Reworking a helical minibinder against Protein yippee-like

Target, Protein yippee-like from jawed vertebrates: MVKVTKSKTFQAYLPNCHRTYSCVHCRAHLANHDELISKSFQGSQGRAYLFNSVVNVGCGPAEERVLLTGLHAVADIYCENCKTTLGWKYEHAFESSQKYKEGKFIIELAHMVKDNGWE

Starting binder, 65 residues: GPGSSEELKEAYKNFKRELEKLKKRLNPVQRKIIEELEQDLKKLEGEEARKMMAAILENARDMLQ

Predicted structure:
């Protein structure tokens, strides 16, 4: 029986035994599939996924935008390693039914690849 | 009408039945989000409760797409 040992850097890494998404440009780890909330989002580059948490991601300033689900405050996000644009982070949702998105991250599929653990 | 107390009770019953089916298919992160919304629902009454029940089911179905 083989047990995969977790990395020591919790905020910058994902365990090797998990299904992960990585940056398409530099292969930095971005998210664990177990943190996926929804696949039913859209960005300017096509389909996008909503994640509960991500790693190796930087945030720009928050700005108010009118999205399909109403007014939100969002910040663009980018790969911390290579600086390519990834999507956005929800900072504030004004509708109560949308509040679950606060603190959550959108990454567009065009910017990521399935990397480890997909079998 | 659709605002009566008896209709709201029936709506809750139907909501709980349907939501439990969806929750079985959710991952732990998704389930925790839905359960937090359920706690928010308990604080609502009347039309606000109906709107939240519909939104919770819509969110859960969206998570499963």
């Amino acid at each position: 029986m083989v047990k995969v040992t977790k990395s020591k850097t919790f905020q910058a890494y994902l365990p090797n035994c998990h299904r992960t998404y990585s940056c398409v440009h530099c292969r930095a780890h971005l998210a664990n599939h177990d943190e996926l909330i929804s696949k039913s989002f859209q960005g300017s580059q096509g389909r996008a996924y909503l994640f509960n948490s991500v790693v190796n991601v930087g945030c720009g300033p928050a700005e108010e935008r009118v999205l399909l689900t109403g007014l939100h405050a969002v910040a663009d996000i980018y790969c911390e390693n290579c600086k390519t644009t990834l999507g956005w982070k929800y900072e504030h949702a004004f509708e109560s039914s949308q509040k679950y998105k606060e603190g959550k991250f959108i990454i567009e599929l065009a910017h990521m690849v399935k990397d480890n653990g997909w079998e | 009408g659709p605002g009566s107390s008896e209709e709201l009770k029936e709506a809750y019953k139907n909501f709980k039945r349907e939501l439990e089916k969806l929750k079985k298919r959710l991952n732990p992160v998704q389930r925790k989000i839905i359960e937090e919304l359920e706690q928010d629902l308990k604080k609502l009454e009347g039309e606000e409760a109906r709107k939240m029940m519909a939104a919770i089911l819509e969110n859960a179905r969206d998570m499963l797409q």

The target site combined a loop running from Leu36 to Ser40 with a helix carrying Ser96, Ser97 and Tyr100, bordered by Glu35, Asn52 and Lys104. The binder faced it with helices 2 and 3. All structures and outcomes here were computed, and none was checked by experiment. Each design was compared with the best one so far, called the parent sequence.

1. V29S and D40M changed helix 2, where Val29 rested against target Asn52 and Asp40 had no steady partner. Predicted affinity fell sharply. The binder could not be placed reliably, so neither swap could be singled out, and both were dropped.

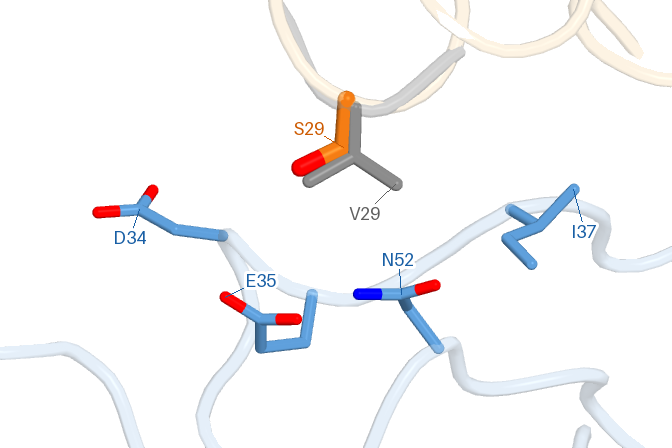
V29S overlaid on the parent pose near target Glu35 and Asn52, with the old side chain gray, the new one orange and target residues blue. In every panel, a dashed line is a polar contact in that particular model; a bond that most other predictions lack is treated as absent in the text.

2. N59F and M63R altered helix 3, where Asn59 met target Tyr100 and Met63 met target Ile37. This design was expected to be a much weaker binder. Phe59 reached both target residues, but Arg63 only grazed target Ser40, the binder shifted, and its Gln65 lost a hydrogen bond. Putting a charge beside hydrophobic Ile37 may have contributed.

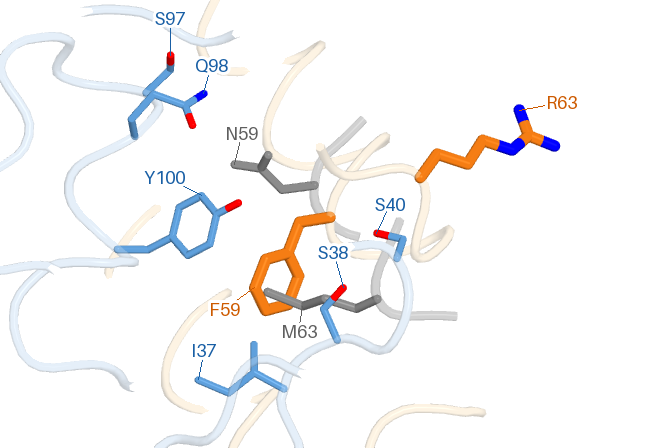
N59F and M63R near target Ile37, Ser40 and Tyr100.

3. I33V shortened a helix 2 residue lying against target Ile37 and Tyr100. The modelled interaction got weaker. Valine kept both partners, and binder Leu37 now leaned on Tyr100, but with one carbon fewer valine probably filled the space less well.

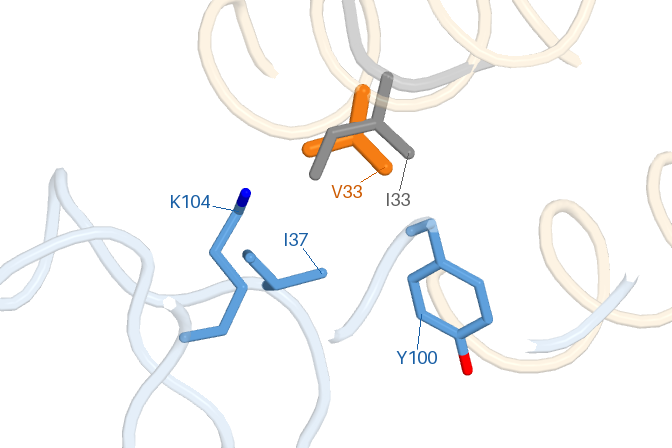
I33V beside target Ile37, Tyr100 and Lys104.

4. Q30L replaced the helix 2 glutamine that lay against target Ile37 and hydrogen-bonded to its backbone. The swap was expected to reduce affinity greatly. No dependable binding arrangement emerged, plausibly because a leucine side chain cannot supply that hydrogen bond.

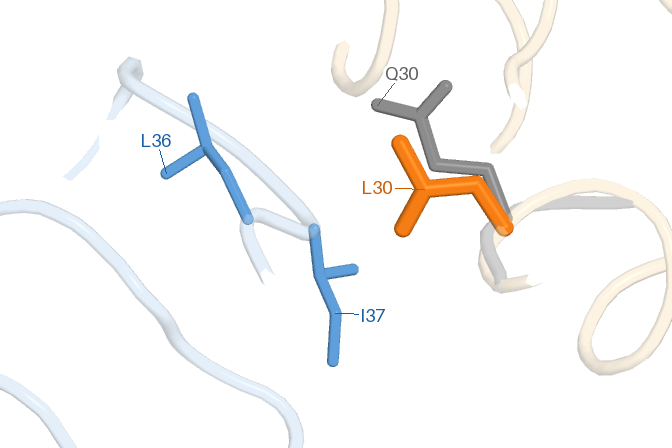
Q30L overlaid on the parent pose beside target Leu36 and Ile37.

5. L37M changed a helix 2 leucine that just brushed target Tyr100. Predicted affinity stayed about level, and the parent sequence was retained. Methionine made only glancing contact with target Ser97 and Tyr100, apparently too little to matter.

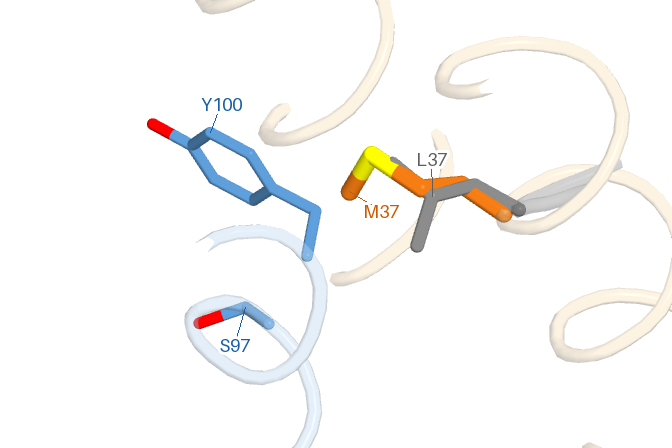
L37M near target Ser97 and Tyr100.

6. L44H and M52F replaced a loop leucine with no steady target contact and a helix 3 methionine resting on target Ser96. The design was predicted to bind more tightly and became the parent sequence. His44 skimmed Ser96, while Phe52 covered both target Ser96 and Ser97. A flat ring may suit these small residues, though this comparison could not separate the swaps.

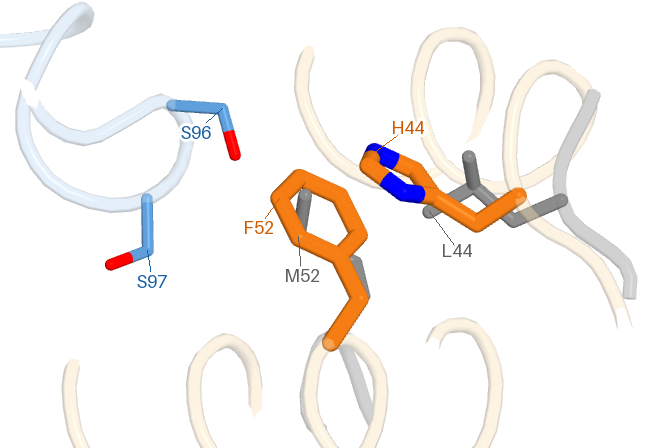
M52F and L44H beside target Ser96 and Ser97.

7. L37M was made in the new parent sequence, where binder Leu37 lightly touched target Ser96 and Tyr100. Predicted affinity rose, and the swap was kept. Met37 again only brushed target Ser97 and Tyr100, so the contacts did not explain the gain. The contrast with design 5 suggested that its value depended on the swaps at binder positions 44 and 52.

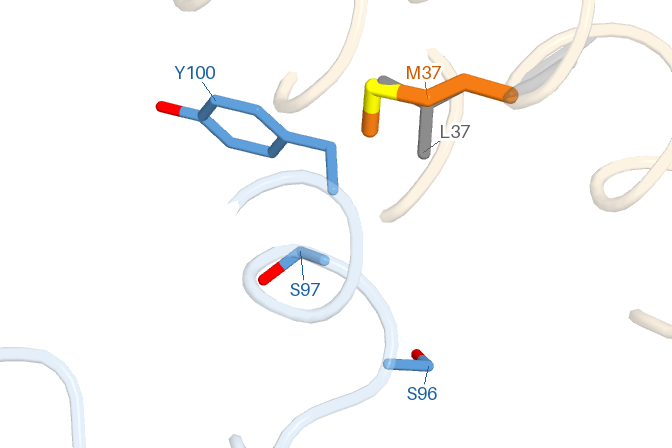
L37M near target Ser96, Ser97 and Tyr100.

8. I33Y put an aromatic ring where isoleucine met target Ile37 and Tyr100. The modelled interaction got far weaker. Tyr33 additionally reached target Leu50 and Lys104, but the binder moved, and among other losses its Asn27 gave up a hydrogen bond to the target Leu36 backbone. The ring was probably too bulky to fit without disturbing the rest.

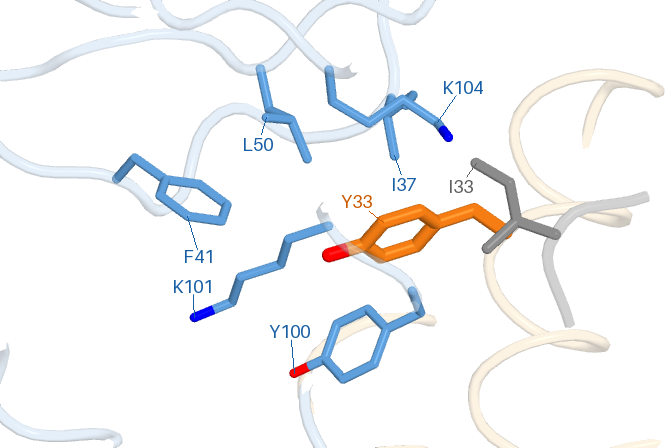
I33Y among target Ile37, Leu50, Tyr100 and Lys104.

9. Q30W and F52T replaced the glutamine bonded to the target Ile37 backbone and the ring over target Ser96 and Ser97. Predicted affinity dropped steeply. The binder's placement became uncertain; losing the hydrogen bond, the ring or both could have been responsible.

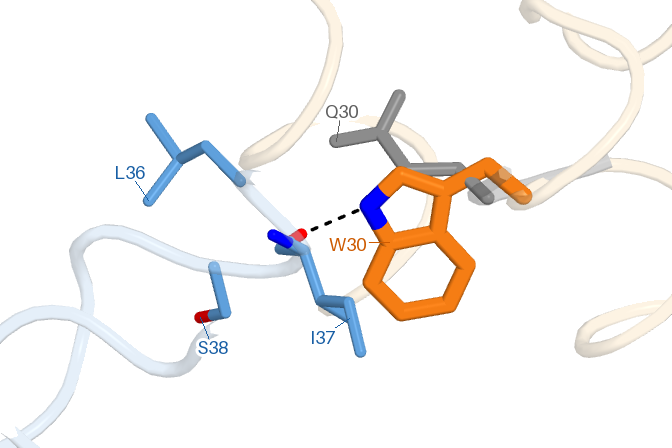
Q30W near target Leu36, Ile37 and Ser38.

10. F52L exchanged the ring on target Ser96 and Ser97 for a branched aliphatic chain. This design was predicted to bind more weakly. Leu52 held only Ser97, while binder Val29 lost target Glu35 and binder Met63 lost target Tyr100. Hydrophobicity alone seemed insufficient here.

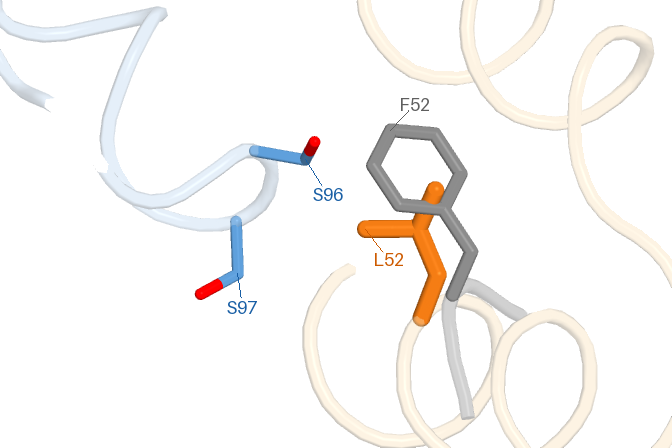
F52L beside target Ser96 and Ser97.

11. F52R set a long, charged side chain where phenylalanine covered the same two serines. It was expected to reduce affinity. Arg52 hydrogen-bonded to target Ser96, but binder Asn59 and Met63 came away from target Tyr100. The new bond apparently did not repay the lost packing.

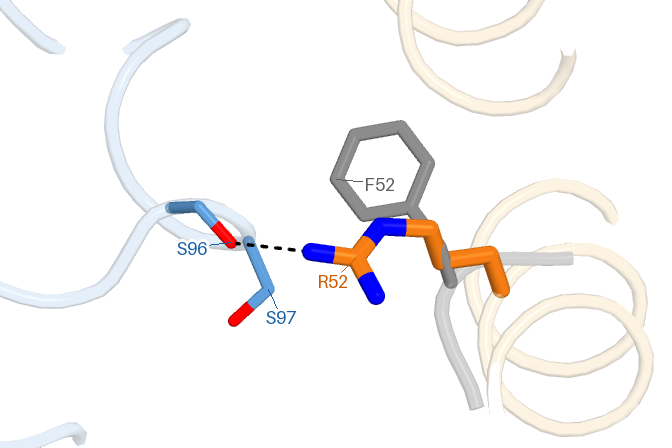
F52R beside target Ser96 and Ser97.

12. V29T and N59H changed the valine against target Glu35 and Asn52 and the asparagine against target Tyr100. The result was expected to be a far weaker binder. Thr29 only skimmed target Asp34 and Glu35, while His59 spread across target Ile37, Ser38 and Tyr100. Looser packing at 29 and crowding at 59 were both possible causes.

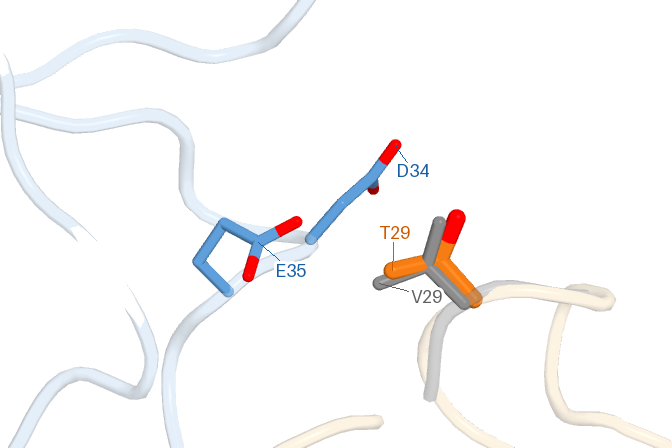
V29T near target Asp34 and Glu35, with the parent binder overlaid on the new pose.

13. N59V placed a small hydrophobic residue where asparagine lay on target Tyr100. The swap was expected to enhance affinity and was carried forward. Val59 kept that contact, although binder Met63 lost its own with Tyr100. Valine probably offered the aromatic ring a better nonpolar surface without adding much bulk.

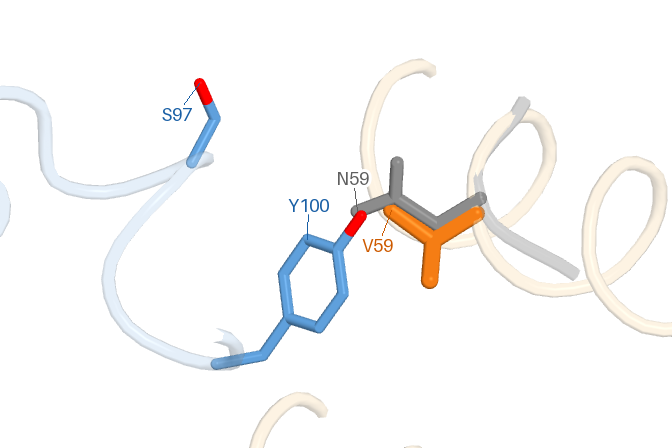
N59V near target Ser97 and Tyr100.

14. F52Y added a hydroxyl to the ring over target Ser96 and Ser97. Predicted affinity hardly moved, so phenylalanine stayed. Tyr52 rested on Ser96 alone, suggesting that having an aromatic ring mattered more than reaching both serines.

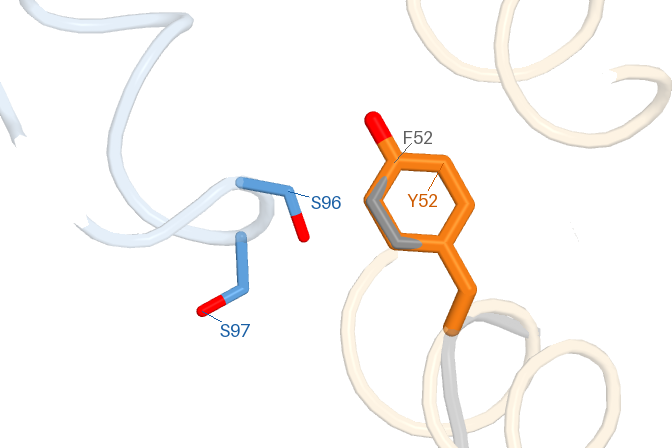
F52Y beside target Ser96 and Ser97.

15. V29S and D62R replaced the valine on target Glu35 and Asn52 and the helix 3 aspartate hydrogen-bonded to target Ser38 and Ser40. The design was predicted to bind much more weakly. Ser29 kept only Asn52, and Arg62 bonded to the Ser40 backbone instead of bridging both serines. Either loss could have accounted for the decline.

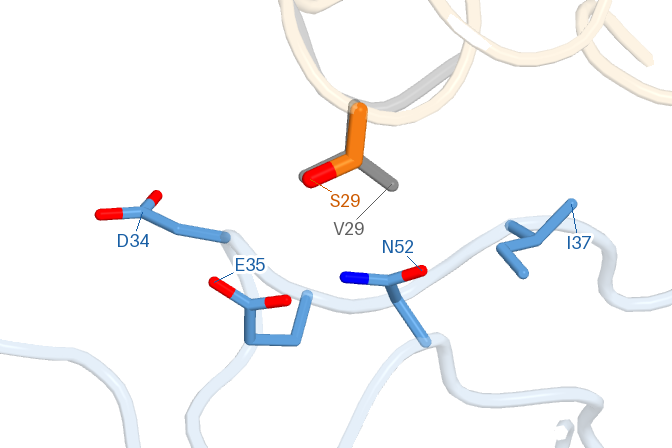
V29S near target Asp34, Glu35, Ile37 and Asn52.

16. Q30R and I33S changed the glutamine bonded to target Ile37 and the isoleucine nestled against target Ile37, Tyr100 and Lys104. The modelled interaction weakened greatly. Arg30 bonded to the target Leu36 backbone instead, Ser33 scarcely reached the target, and binder Asn27 and Gln65 lost their hydrogen bonds. Disrupted polar contacts and an underfilled hydrophobic patch may both have played a part.

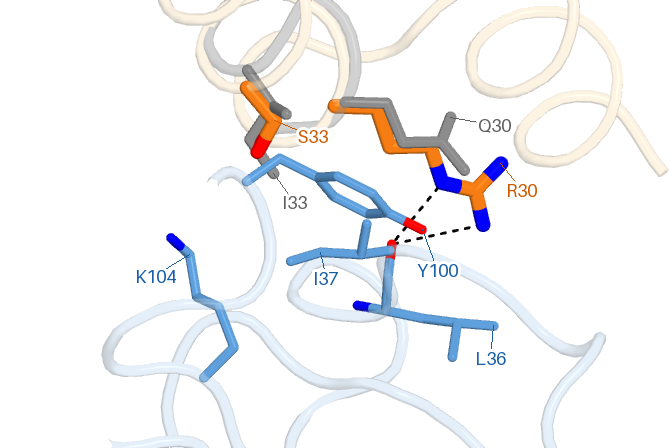
I33S and Q30R among target Leu36, Ile37, Tyr100 and Lys104.

17. Q65M replaced the binder's terminal glutamine, which hydrogen-bonded to target Ser40. Predicted affinity was essentially unchanged, and the parent sequence stood. Met65 merely grazed Ser40, so that bond, at a presumably mobile chain end, seemed to contribute little.

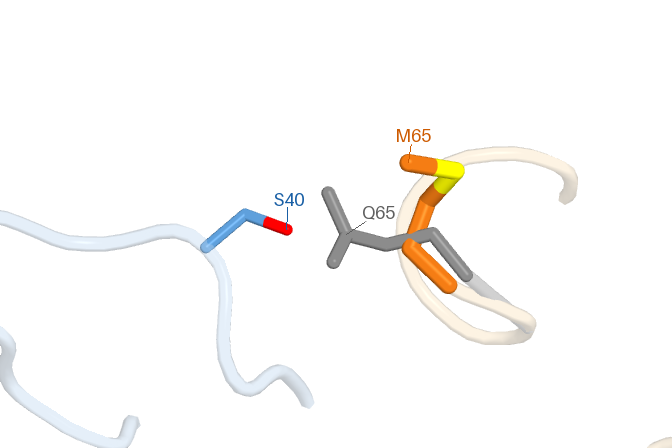
Q65M beside target Ser40.

The best design carried L37M, L44H, M52F and N59V. It was predicted to bind far more tightly than the starting binder, with a confidently modelled interface.

Final sequence: GPGSSEELKEAYKNFKRELEKLKKRLNPVQRKIIEEMEQDLKKHEGEEARKFMAAILEVARDMLQ

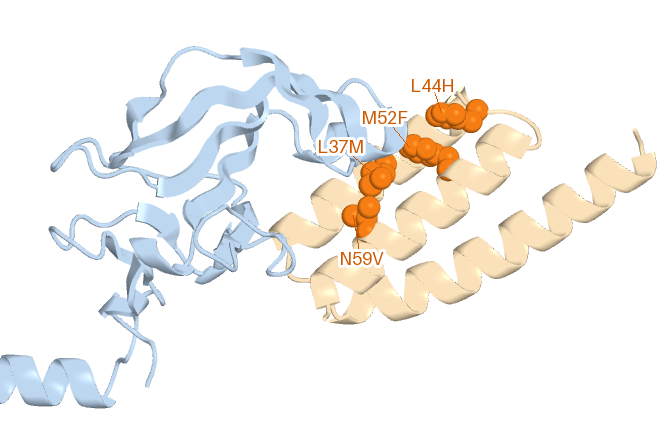
The whole final complex, with the target pale blue, the binder pale orange and side chains that differ from the start as orange spheres.

At the target loop, the predictions favored keeping the binder's polar contacts: Gln30 to the Ile37 backbone, Asn27 to the Leu36 backbone, and Asp62 to Ser38 and Ser40. The evidence was firmest for Gln30, since Asp62 changed only in a pair and Asn27 was never swapped.

Elsewhere they favored nonpolar side chains of closely matched size: binder Ile33 against target Ile37 and Tyr100, a compact valine at 59 on Tyr100, and an aromatic ring at 52 over target Ser96. Binder Met37 helped only with His44 and Phe52 present, while Val29 and Met63 supplied further packing. The swaps to avoid, by these predictions, were those that removed the glutamine at 30, shrank or enlarged residue 33, or took away the ring at 52. Polar residues at 29, rings at 59 and arginine at 62 or 63 also looked risky, though each appeared only alongside another swap.